Design review: a 65-residue helical minibinder against a DUF1376 domain-containing protein

The target is a DUF1376 domain-containing protein from Gammaproteobacteria, and the sequence used may be one domain of it. DUF marks a domain of unknown function.

Target sequence: MSSVSPDALHPLPEPLTPTDCDLSTFAFMPLDVQRLLTSETWVLGSGDERAAAMTLWLASWHQVPAASVPDNDRMLAHLSQCARWDKVKAHVLRGWVKCSDGRLYHPVVAEKALESWVEKLLNAISGATGNARRWGVEVVAADRKLTQ

Starting binder sequence: MDIRDPKVALRELERLVHEARRDGSRRSIRRAERFYRRVLREFAGNREVRRLARHFFRLYLILRQ

A model of the two together, with the target as the first chain:
Amino acid sequence: MSSVSPDALHPLPEPLTPTDCDLSTFAFMPLDVQRLLTSETWVLGSGDERAAAMTLWLASWHQVPAASVPDNDRMLAHLSQCARWDKVKAHVLRGWVKCSDGRLYHPVVAEKALESWVEKLLNAISGATGNARRWGVEVVAADRKLTQ
Amino acid sequence: MDIRDPKVALRELERLVHEARRDGSRRSIRRAERFYRRVLREFAGNREVRRLARHFFRLYLILRQ
């Protein structure tokens, strides 16, 4: 059944990560320890809520676009690996943002995904001459000015 | 700093956005906004860099709330 409704007339934000953001080759997801441990998701979560939340974050890392999951209750239950998804989903989904592609994005995971995506693209530039020109990279002494 | 290197520019934007979100001061927010606009100008001919910069800055706006 279509989920389109008159309330959908409020513009949804654009996807938080690029449509081609594919991190399937990145086995490690960066995690900000203090941000996680002090988050409402963690502090106010039950054991089941914490497990489902973490599992959904991890599952989104290898979705395309990275940091997204389908806005579909059966798929979310599957991806969270939680047998009682209906019990935990209100808490777990609190920080997720629905975007104009119909998918849910977690902004904190999206931030880390963008960081990793930039690294992936720059590594591809180092290994391929054709892609170096897309980034406009030049060899300049000013690279030593990365410090603040 | 040489902002003409897209890796340098995007990593600096990320740093400034992170700082603005943590700090919340007008100075840090203005620095992040000013640098974001600078990246858009410096990479006017590079749509992919501008697309990535826009994603970082939009995440900052969402996350600061």
């Amino acid at each position: 059944m279509s989920s389109v409704s008159p309330d959908a007339l409020h513009p949804l934000p654009e996807p938080l990560t690029p449509t081609d953001c594919d991190l399937s080759t990145f086995a490690f997801m960066p995690l900000d320890v203090q941000r996680l441990l002090t988050s409402e998701t963690w502090v106010l979560g039950s054991g089941d809520e914490r497990a489902a939340a973490m599992t959904l974050w991890l599952a989104s890392w290898h979705q395309v676009p990275a940091a997204s999951v389908p806005d579909n209750d059966r798929m979310l239950a599957h991806l969270s690996q939680c047998a009682r998804w209906d019990k935990v989903k209100a808490h777990v989904l609190r920080g997720w943002v629905k975007c104009s592609d119909g998918r849910l994005y977690h902004p904190v995971v999206a931030e880390k995904a963008l960081e990793s995506w930039v690294e992936k693209l720059l590594n591809a530039i180092s290994g391929a001459t054709g892609n170096a020109r897309r980034w406009g990279v030049e060899v300049v002494a000013a690279d030593r000015k990365l410090t603040q | 700093m040489d902002i003409r290197d897209p890796k340098v520019a995007l990593r600096e934007l990320e740093r400034l956005v992170h700082e603005a979100r943590r700090d919340g001061s007008r100075r840090s927010i203005r620095r992040a906004e000013r640098f974001y606009r600078r990246v858009l100008r410096e990479f006017a001919g590079n749509r992919e860099v501008r697309r990535l910069a826009r994603h970082f800055f939009r995440l900052y706006l969402i996350l600061r709330q």

The structures and the outcomes below were all computed; nothing here has been tested at the bench.

The site on the target combined a helical surface with a neighbouring loop. The helices offered greasy residues (P107, V108, A110, L114, W117, V118, L121 and L122) interspersed with acids (E111, E115 and E119), with R35 close by. The loop ran from E14 to D20 and added two more acids at its ends, with L16 and P18 between them. The binder was a bundle of three helices that met this surface with helix 1 and helix 3. In the starting model, K7 and R11 on helix 1 formed salt bridges with the target's E119, while L10 lay against V118. On helix 3, R51 paired with D20 and R54 with the target's E14, and H55, F56, L59, I62 and L63 supplied much of the packing. Each candidate below was built on the template, meaning the best design at that point.

The first candidate carried E48F and R54E, both on helix 3. With E48F and R54E, the binder was predicted to bind the target less avidly, so the template stood. In the template, E48 had no steady contact with the target, while R54 held a salt bridge with the target's E14. The model of the variant was too uncertain to yield contacts. R54E probably set two negative charges against each other, but the two mutations were not separated.

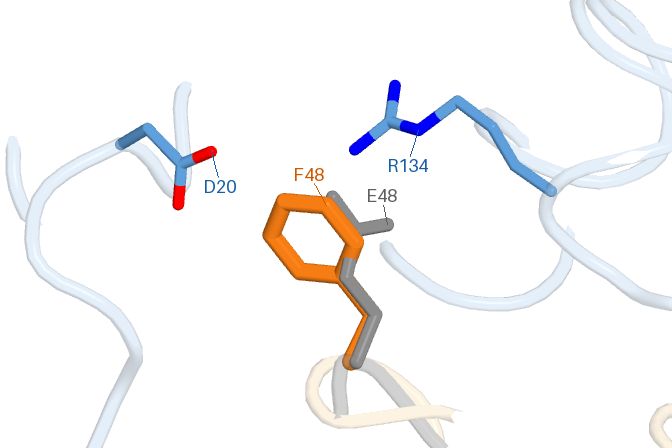
E48F laid onto the earlier design's pose, near target residues D20 and R134; the old side chain is gray, the new one orange and the target blue. Here and below, any dashes link polar atoms that lie close in one sampled model; some don't hold up in repeat predictions, and the text doesn't count them.

The next candidate carried E14Q, on helix 1. The predicted affinity conferred by E14Q exceeded that of the template, and the mutation was carried forward. The binder's E14 had rested against the target's E115, one acid beside another. Q14 kept that packing and added a hydrogen bond to E115. Removing a negative charge from an acidic neighbourhood is the likely reason. Nearby, K7 gained a hydrogen bond to N123 and L63 touched V108, while H55 lost its hydrogen bond to the backbone of P15.

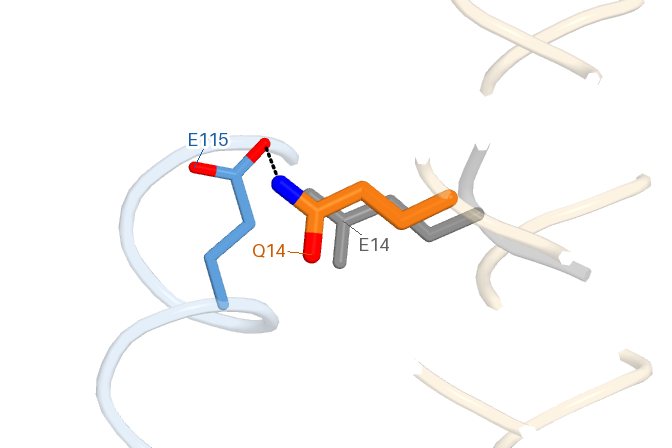
E14Q on the binder, shown with target residue E115.

The next candidate carried D2N in the loop before helix 1, K7E on helix 1 and L63F on helix 3. The predicted verdict on D2N, K7E and L63F was reduced binding, and the template stayed as it was. D2 had made no steady contact. K7 had packed on L122 and hydrogen-bonded to N123, and L63 had packed on P107, V108 and E111. No dependable interface came out of the model, so the new contacts are unknown. K7E put a negative charge in a region that holds the target's E119, which may have hurt, though the blame cannot be divided among the three.

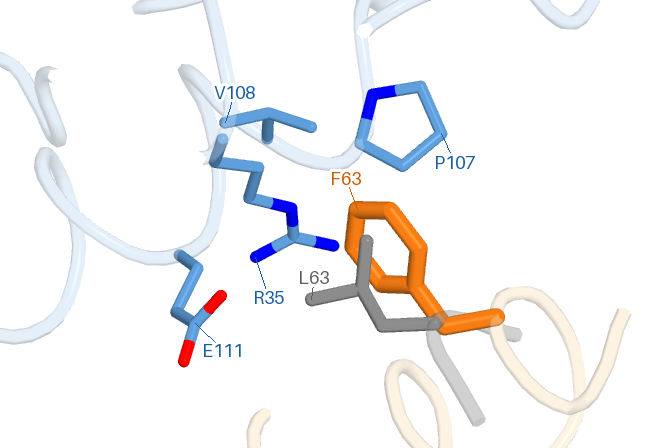
L63F on the binder, shown with target residues R35, P107, V108 and E111.

The next candidate carried L63Q alone, near the end of helix 3. Expected effect on affinity, L63Q: detrimental. The template was kept. L63 had been lying against P107, V108 and the side chain of E111. The model did not place Q63 reliably, so its contacts cannot be listed. A polar amide is probably a poorer match than leucine for the greasy P107 and V108.

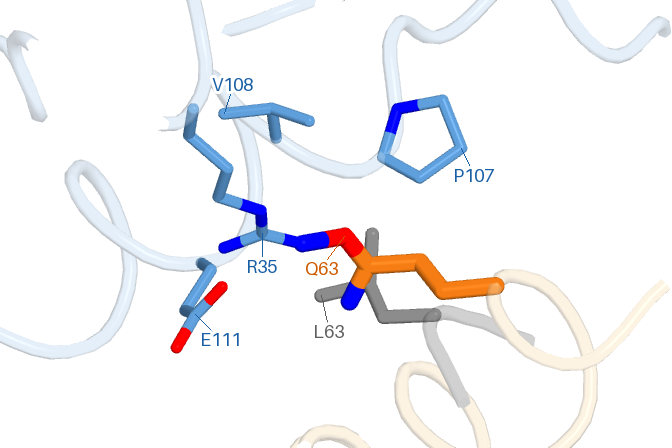
L63Q on the binder, shown with target residues R35, P107, V108 and E111.

The next candidate carried K7R on helix 1 and L59I on helix 3. The likely effect of K7R and L59I was that binding got stronger, and both became part of the template. R7 kept the packing on L122 and the hydrogen bond to N123 that K7 had made. I59 still packed on L16, A110, E111 and L114, giving up only P107. The binder also shifted on the target: R58 picked up a salt bridge with the target's E14 and packing on L16, H55 recovered its hydrogen bond to the backbone of P15, and R54 lost its own link to E14. Both mutations conserved the character of the side chain, which may be why the contacts survived; which of them helped is not known.

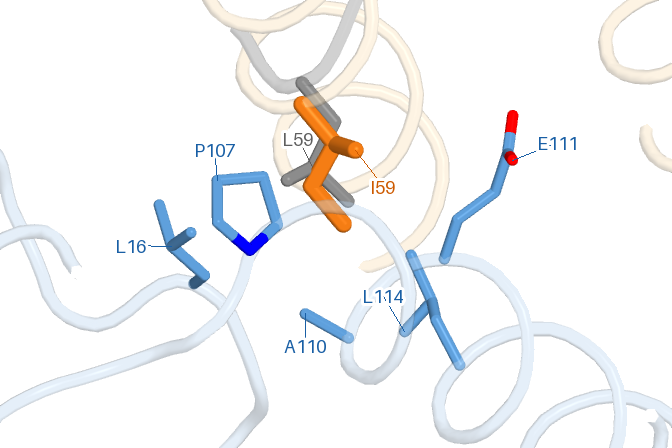
L59I on the binder, shown with target residues L16, P107, A110, E111 and L114.

The next candidate carried H55W, in the middle of helix 3. With H55W, the binder was predicted to bind the target far less avidly, and the template was retained. H55 had hydrogen-bonded to the backbone of P15 and L16 while packing on L16, T17, P18 and L114. W55 still packed on L16, T17 and P18, but both hydrogen bonds and the contact with L114 were gone. The binder moved, and F56, R58 and I59 each lost a contact. Tryptophan's bulk was probably too much for this spot beside the loop.

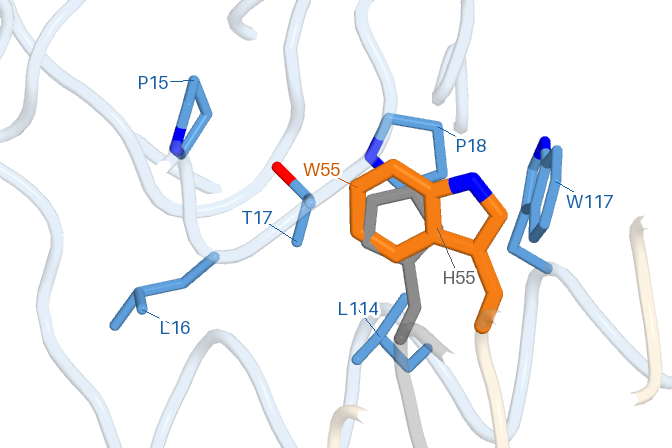
H55W on the binder, shown with target residues P15, L16, T17, P18, L114 and W117.

The next candidate carried R21N on helix 1 with E48P and L63I on helix 3. The predicted affinity conferred by R21N, E48P and L63I trailed that of the template by a wide margin, so none was adopted. R21 had paired with the target's E111 while sitting close to the like-charged R35. E48 had only grazed L121, and L63 had its usual packing on P107, V108 and E111. The variant could not be placed with confidence. Proline tends to disrupt a helix, so E48P is a plausible culprit, but the set does not isolate it.

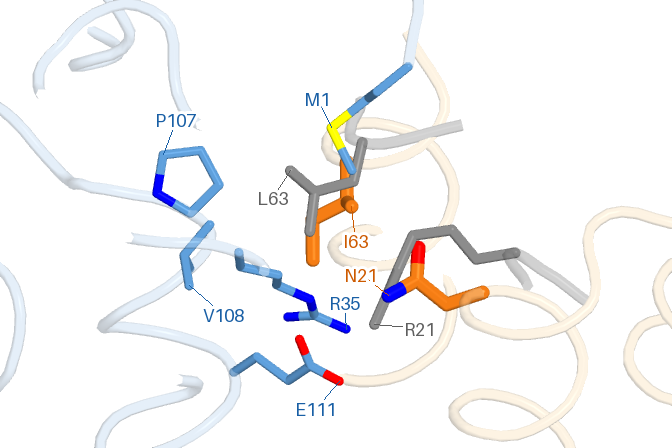
L63I and R21N on the binder, shown with target residues M1, R35, P107, V108 and E111.

The next candidate carried N46D, in the loop leading into helix 3. The predicted verdict on N46D was reduced binding, and the template did not change. N46 had made no steady contact, and D46 made only a slight one, with W135, as the binder shifted. These contacts do not explain the drop.

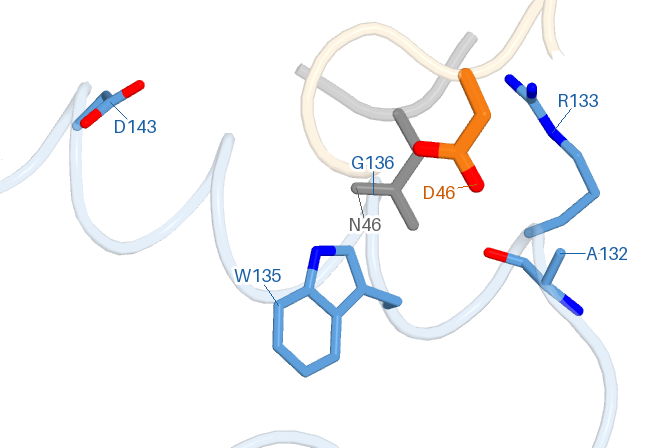
N46D on the binder, shown with target residues A132, R133, W135, G136 and D143.

The next candidate carried L63Q again, now on a template that also held K7R and L59I. Expected effect on affinity, L63Q: strongly detrimental. The template stood. This time the model did show the contacts. Q63 kept its packing on P107 but lost V108 and E111, and R58 no longer packed on L16. H18 gained packing and a hydrogen bond at E111, which evidently did not compensate. The result again suggests that this greasy patch prefers a nonpolar side chain.

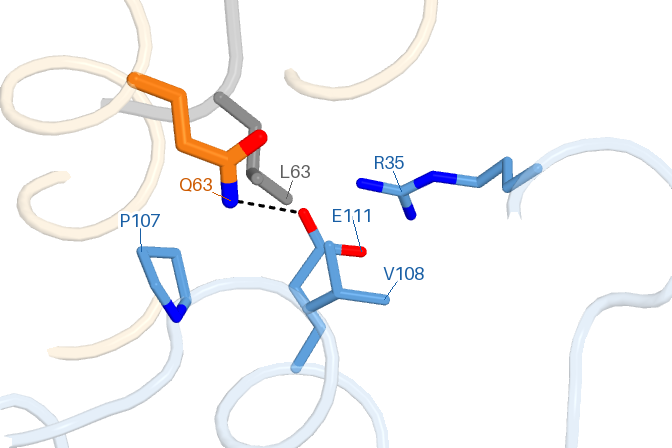
L63Q on the later template, shown with target residues R35, P107, V108 and E111.

The next candidate carried R11H, on helix 1. The likely effect of R11H was that binding got stronger, and H11 entered the template. R11 had held a salt bridge with E119, whereas H11 made a hydrogen bond to the same residue. H18 also gained packing on E111 and a hydrogen bond to E115. The smaller histidine apparently still satisfied E119 without a full salt bridge, though why it did better is not obvious from the contacts.

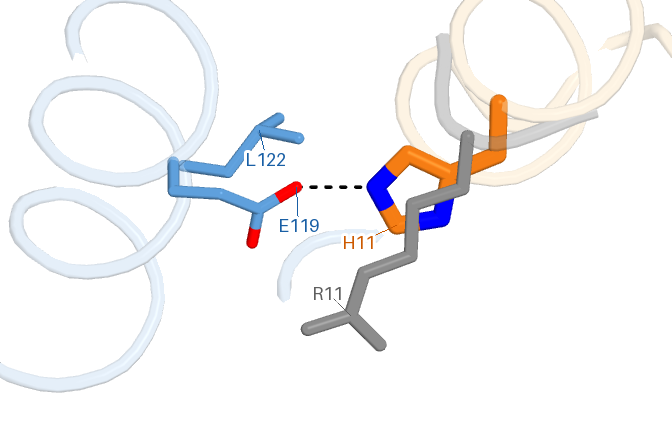
R11H on the binder, shown with target residues E119 and L122.

The next candidate carried H18K on helix 1, F35V on helix 2 and N46D in the loop before helix 3. With H18K, F35V and N46D, the binder was predicted to bind the target far less avidly, and the template was left alone. H18 had packed on E111 and hydrogen-bonded to E115, while F35 and N46 had no steady contact. The variant's model gave no trustworthy interface. A lysine near two acids would not be an obvious mismatch in charge, so the contacts leave the size of the loss unexplained. N46D had also been unfavourable alone on an earlier template.

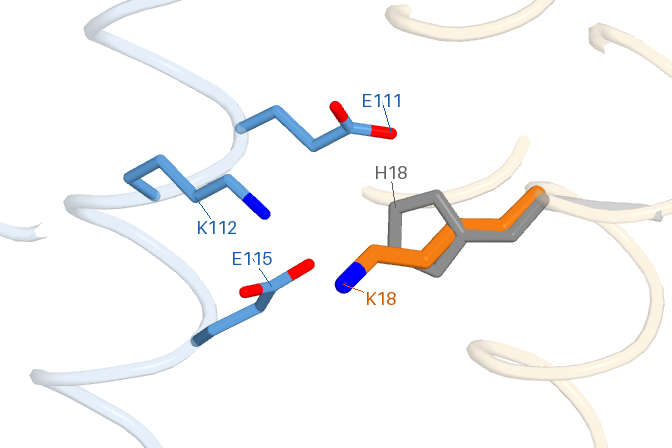
H18K laid onto the earlier design's pose, near target residues E111, K112 and E115.

The next candidate carried L63Q once more, on the template that now held H11. The predicted affinity conferred by L63Q trailed that of the template, which was kept. L63 had packed on P107 and V108. Q63 held on to P107, lost V108 and gained a hydrogen bond to E111. H55 picked up packing on L16, and I62 on P13. Even with a polar partner in reach, the amide was probably a weak substitute for leucine's greasy surface.

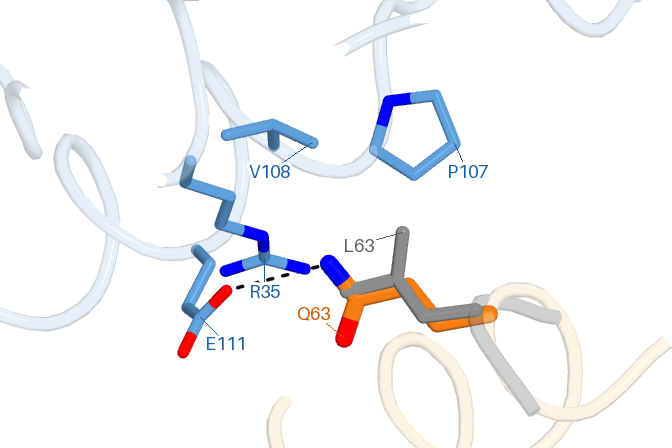
L63Q on the template carrying H11, shown with target residues R35, P107, V108 and E111.

The next candidate carried R58M, on helix 3. The predicted verdict on R58M was reduced binding, and R58 was retained. The arginine had packed on the target's E14 and L16 and formed a salt bridge with E14. M58 kept only the packing on E14. An uncharged side chain cannot pair with that acid, which likely accounts for the loss.

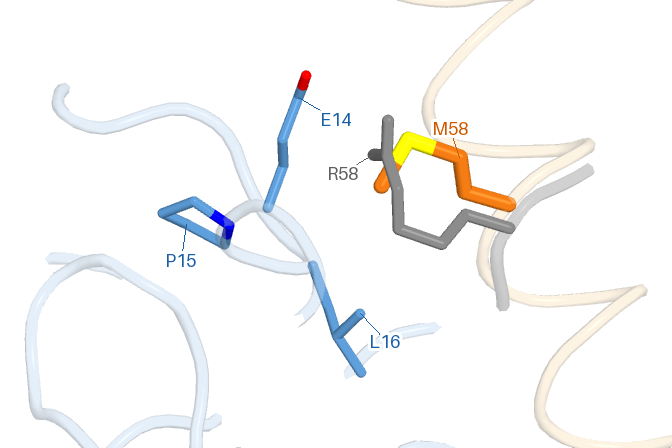
R58M on the binder, shown with target residues E14, P15 and L16.

The next candidate carried L10A on helix 1 and R58E on helix 3. Expected effect on affinity, L10A and R58E: strongly detrimental. The template was unchanged. L10 had packed on V118, and R58 had its salt bridge with the target's E14. The variant had no reliable placement. R58E would set acid against acid and L10A would shrink a greasy contact, so either or both may have contributed.

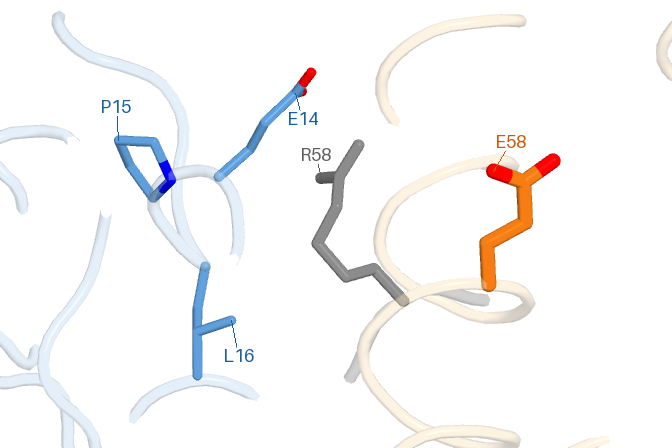
R58E laid onto the earlier design's pose, near target residues E14, P15 and L16.

The next candidate carried R7Y, H11A and R22K, all on helix 1. The likely effect of R7Y, H11A and R22K was that binding got much weaker, and the template stood. R7 had combined a salt bridge with E119, packing on L122 and a hydrogen bond to N123; Y7 kept only L122. A11 lost the hydrogen bond to E119, and residue 22 made no steady contact before or after. The binder shifted, and H55 gained packing on L16. Leaving E119 without either polar partner probably cost the most, though the share of each mutation is unknown.

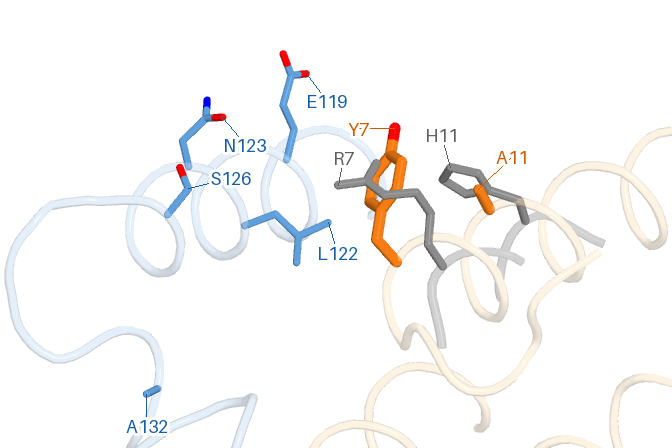
R7Y and H11A on the binder, shown with target residues E119, L122, N123, S126 and A132.

The next candidate carried D5S in the loop before helix 1, with R51A and R58I on helix 3. With D5S, R51A and R58I, the binder was predicted to bind the target far less avidly, and none was taken up. D5 had no steady contact. R51 had packed on P18 and paired with D20, and R58 had paired with the target's E14. No interface could be read from the variant's model. Two positive charges facing two loop acids were removed together, a likely but unseparated cause.

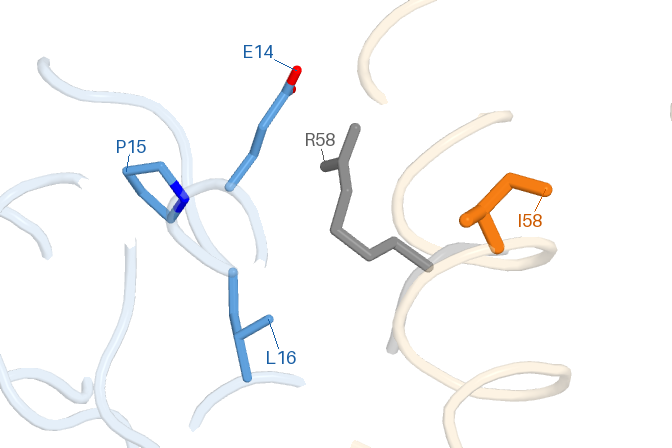
R58I laid onto the earlier design's pose, near target residues E14, P15 and L16.

The next candidate carried L52M, F56T and R58K, all on helix 3. The predicted affinity conferred by L52M, F56T and R58K exceeded that of the template, and all three were carried forward. L52 had packed on V118 alone, while M52 reached W117, V118, L121 and L122. F56 had packed on L114, E115 and V118, and T56 kept only a faint touch on V118. K58 preserved the salt bridge with the target's E14 and added a hydrogen bond to the backbone of P15. The binder shifted: R51 and H55 gained packing on W117, R51 left P18, Q14 left E115, and H55 lost its hydrogen bond to the backbone of L16. The wider greasy contact of M52 may have outweighed what F56 gave up, but the trio was not taken apart.

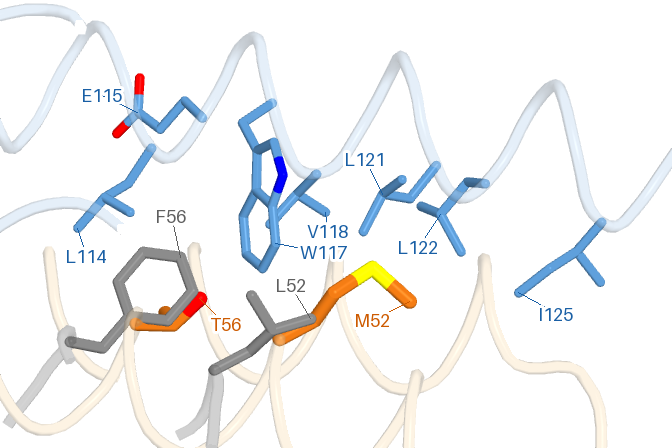
L52M and F56T on the binder, shown with target residues L114, E115, W117, V118, L121, L122 and I125.

The next candidate carried R51K, on helix 3. The predicted verdict on R51K was reduced binding, so R51 stayed. Both side chains paired with D20 and packed on W117. The only listed loss was I59's packing on A110, too little to explain the result with any confidence.

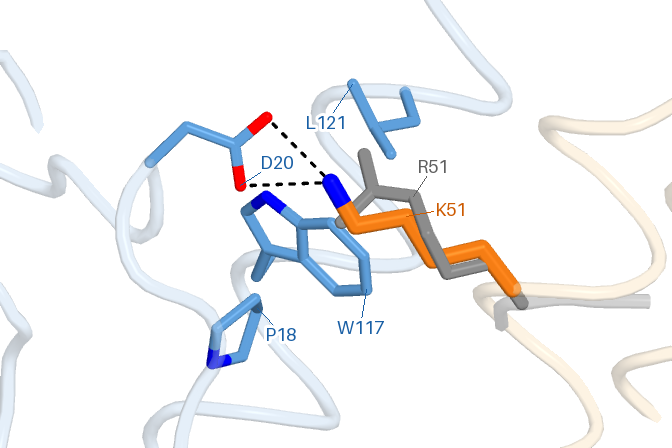
R51K on the binder, shown with target residues P18, D20, W117 and L121.

The best design overall was therefore the template carrying K7R, R11H, E14Q, L52M, F56T, R58K and L59I. It was predicted to bind far better than the starting design, and its modelled interface was confident.

Final binder sequence: MDIRDPRVALHELQRLVHEARRDGSRRSIRRAERFYRRVLREFAGNREVRRMARHTFKIYLILRQ

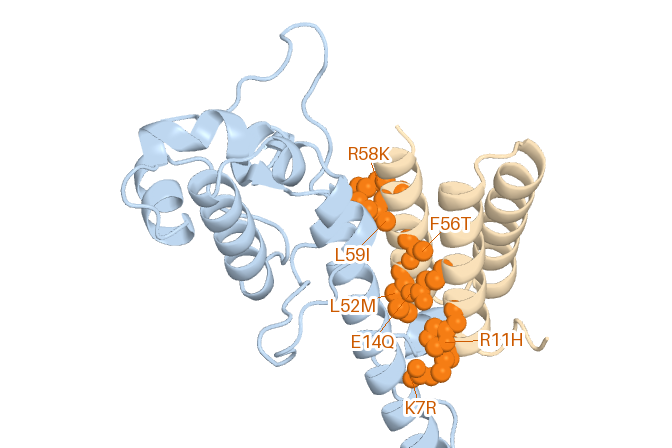
The whole final complex, with the target pale blue, the binder pale orange and the side chains that differ from the start shown as orange spheres.

What this target wants, as far as the predictions go, is a binder that answers its acids with positive or neutral polar side chains and its greasy helix faces with nonpolar ones. On helix 1, they favored arginine at 7, which reached E119, L122 and N123, and histidine at 11, which hydrogen-bonded to E119. Glutamine was favored over glutamate at 14, near E115. L10 against V118, H18 beside E115 and R21 beside E111 belonged to the final interface, but their replacements were tried only in combination, so their individual worth is less certain.

On helix 3, the predictions favored a positive charge at 58 to pair with the target's E14: methionine alone was unfavourable, and glutamate and isoleucine fell in losing combinations. Lysine there came only as part of a winning set, so its edge over arginine is unproven. Arginine was preferred to lysine at 51, facing D20 and W117, for reasons the contacts do not show. Position 55 favored histidine over bulky tryptophan. Methionine at 52 and isoleucine at 59 packed well on greasy residues, though each arrived with other mutations. Leucine at 63 is the best-supported greasy choice, since glutamine lost on three successive templates; phenylalanine and isoleucine there were never tested alone.

The predictions therefore advise against adding acids near the target's E14, E115 or E119, against polar side chains over P107 and V108, and against extra bulk at 55. They also counsel care away from the contacts: N46D looked unfavourable although N46 touched nothing steadily.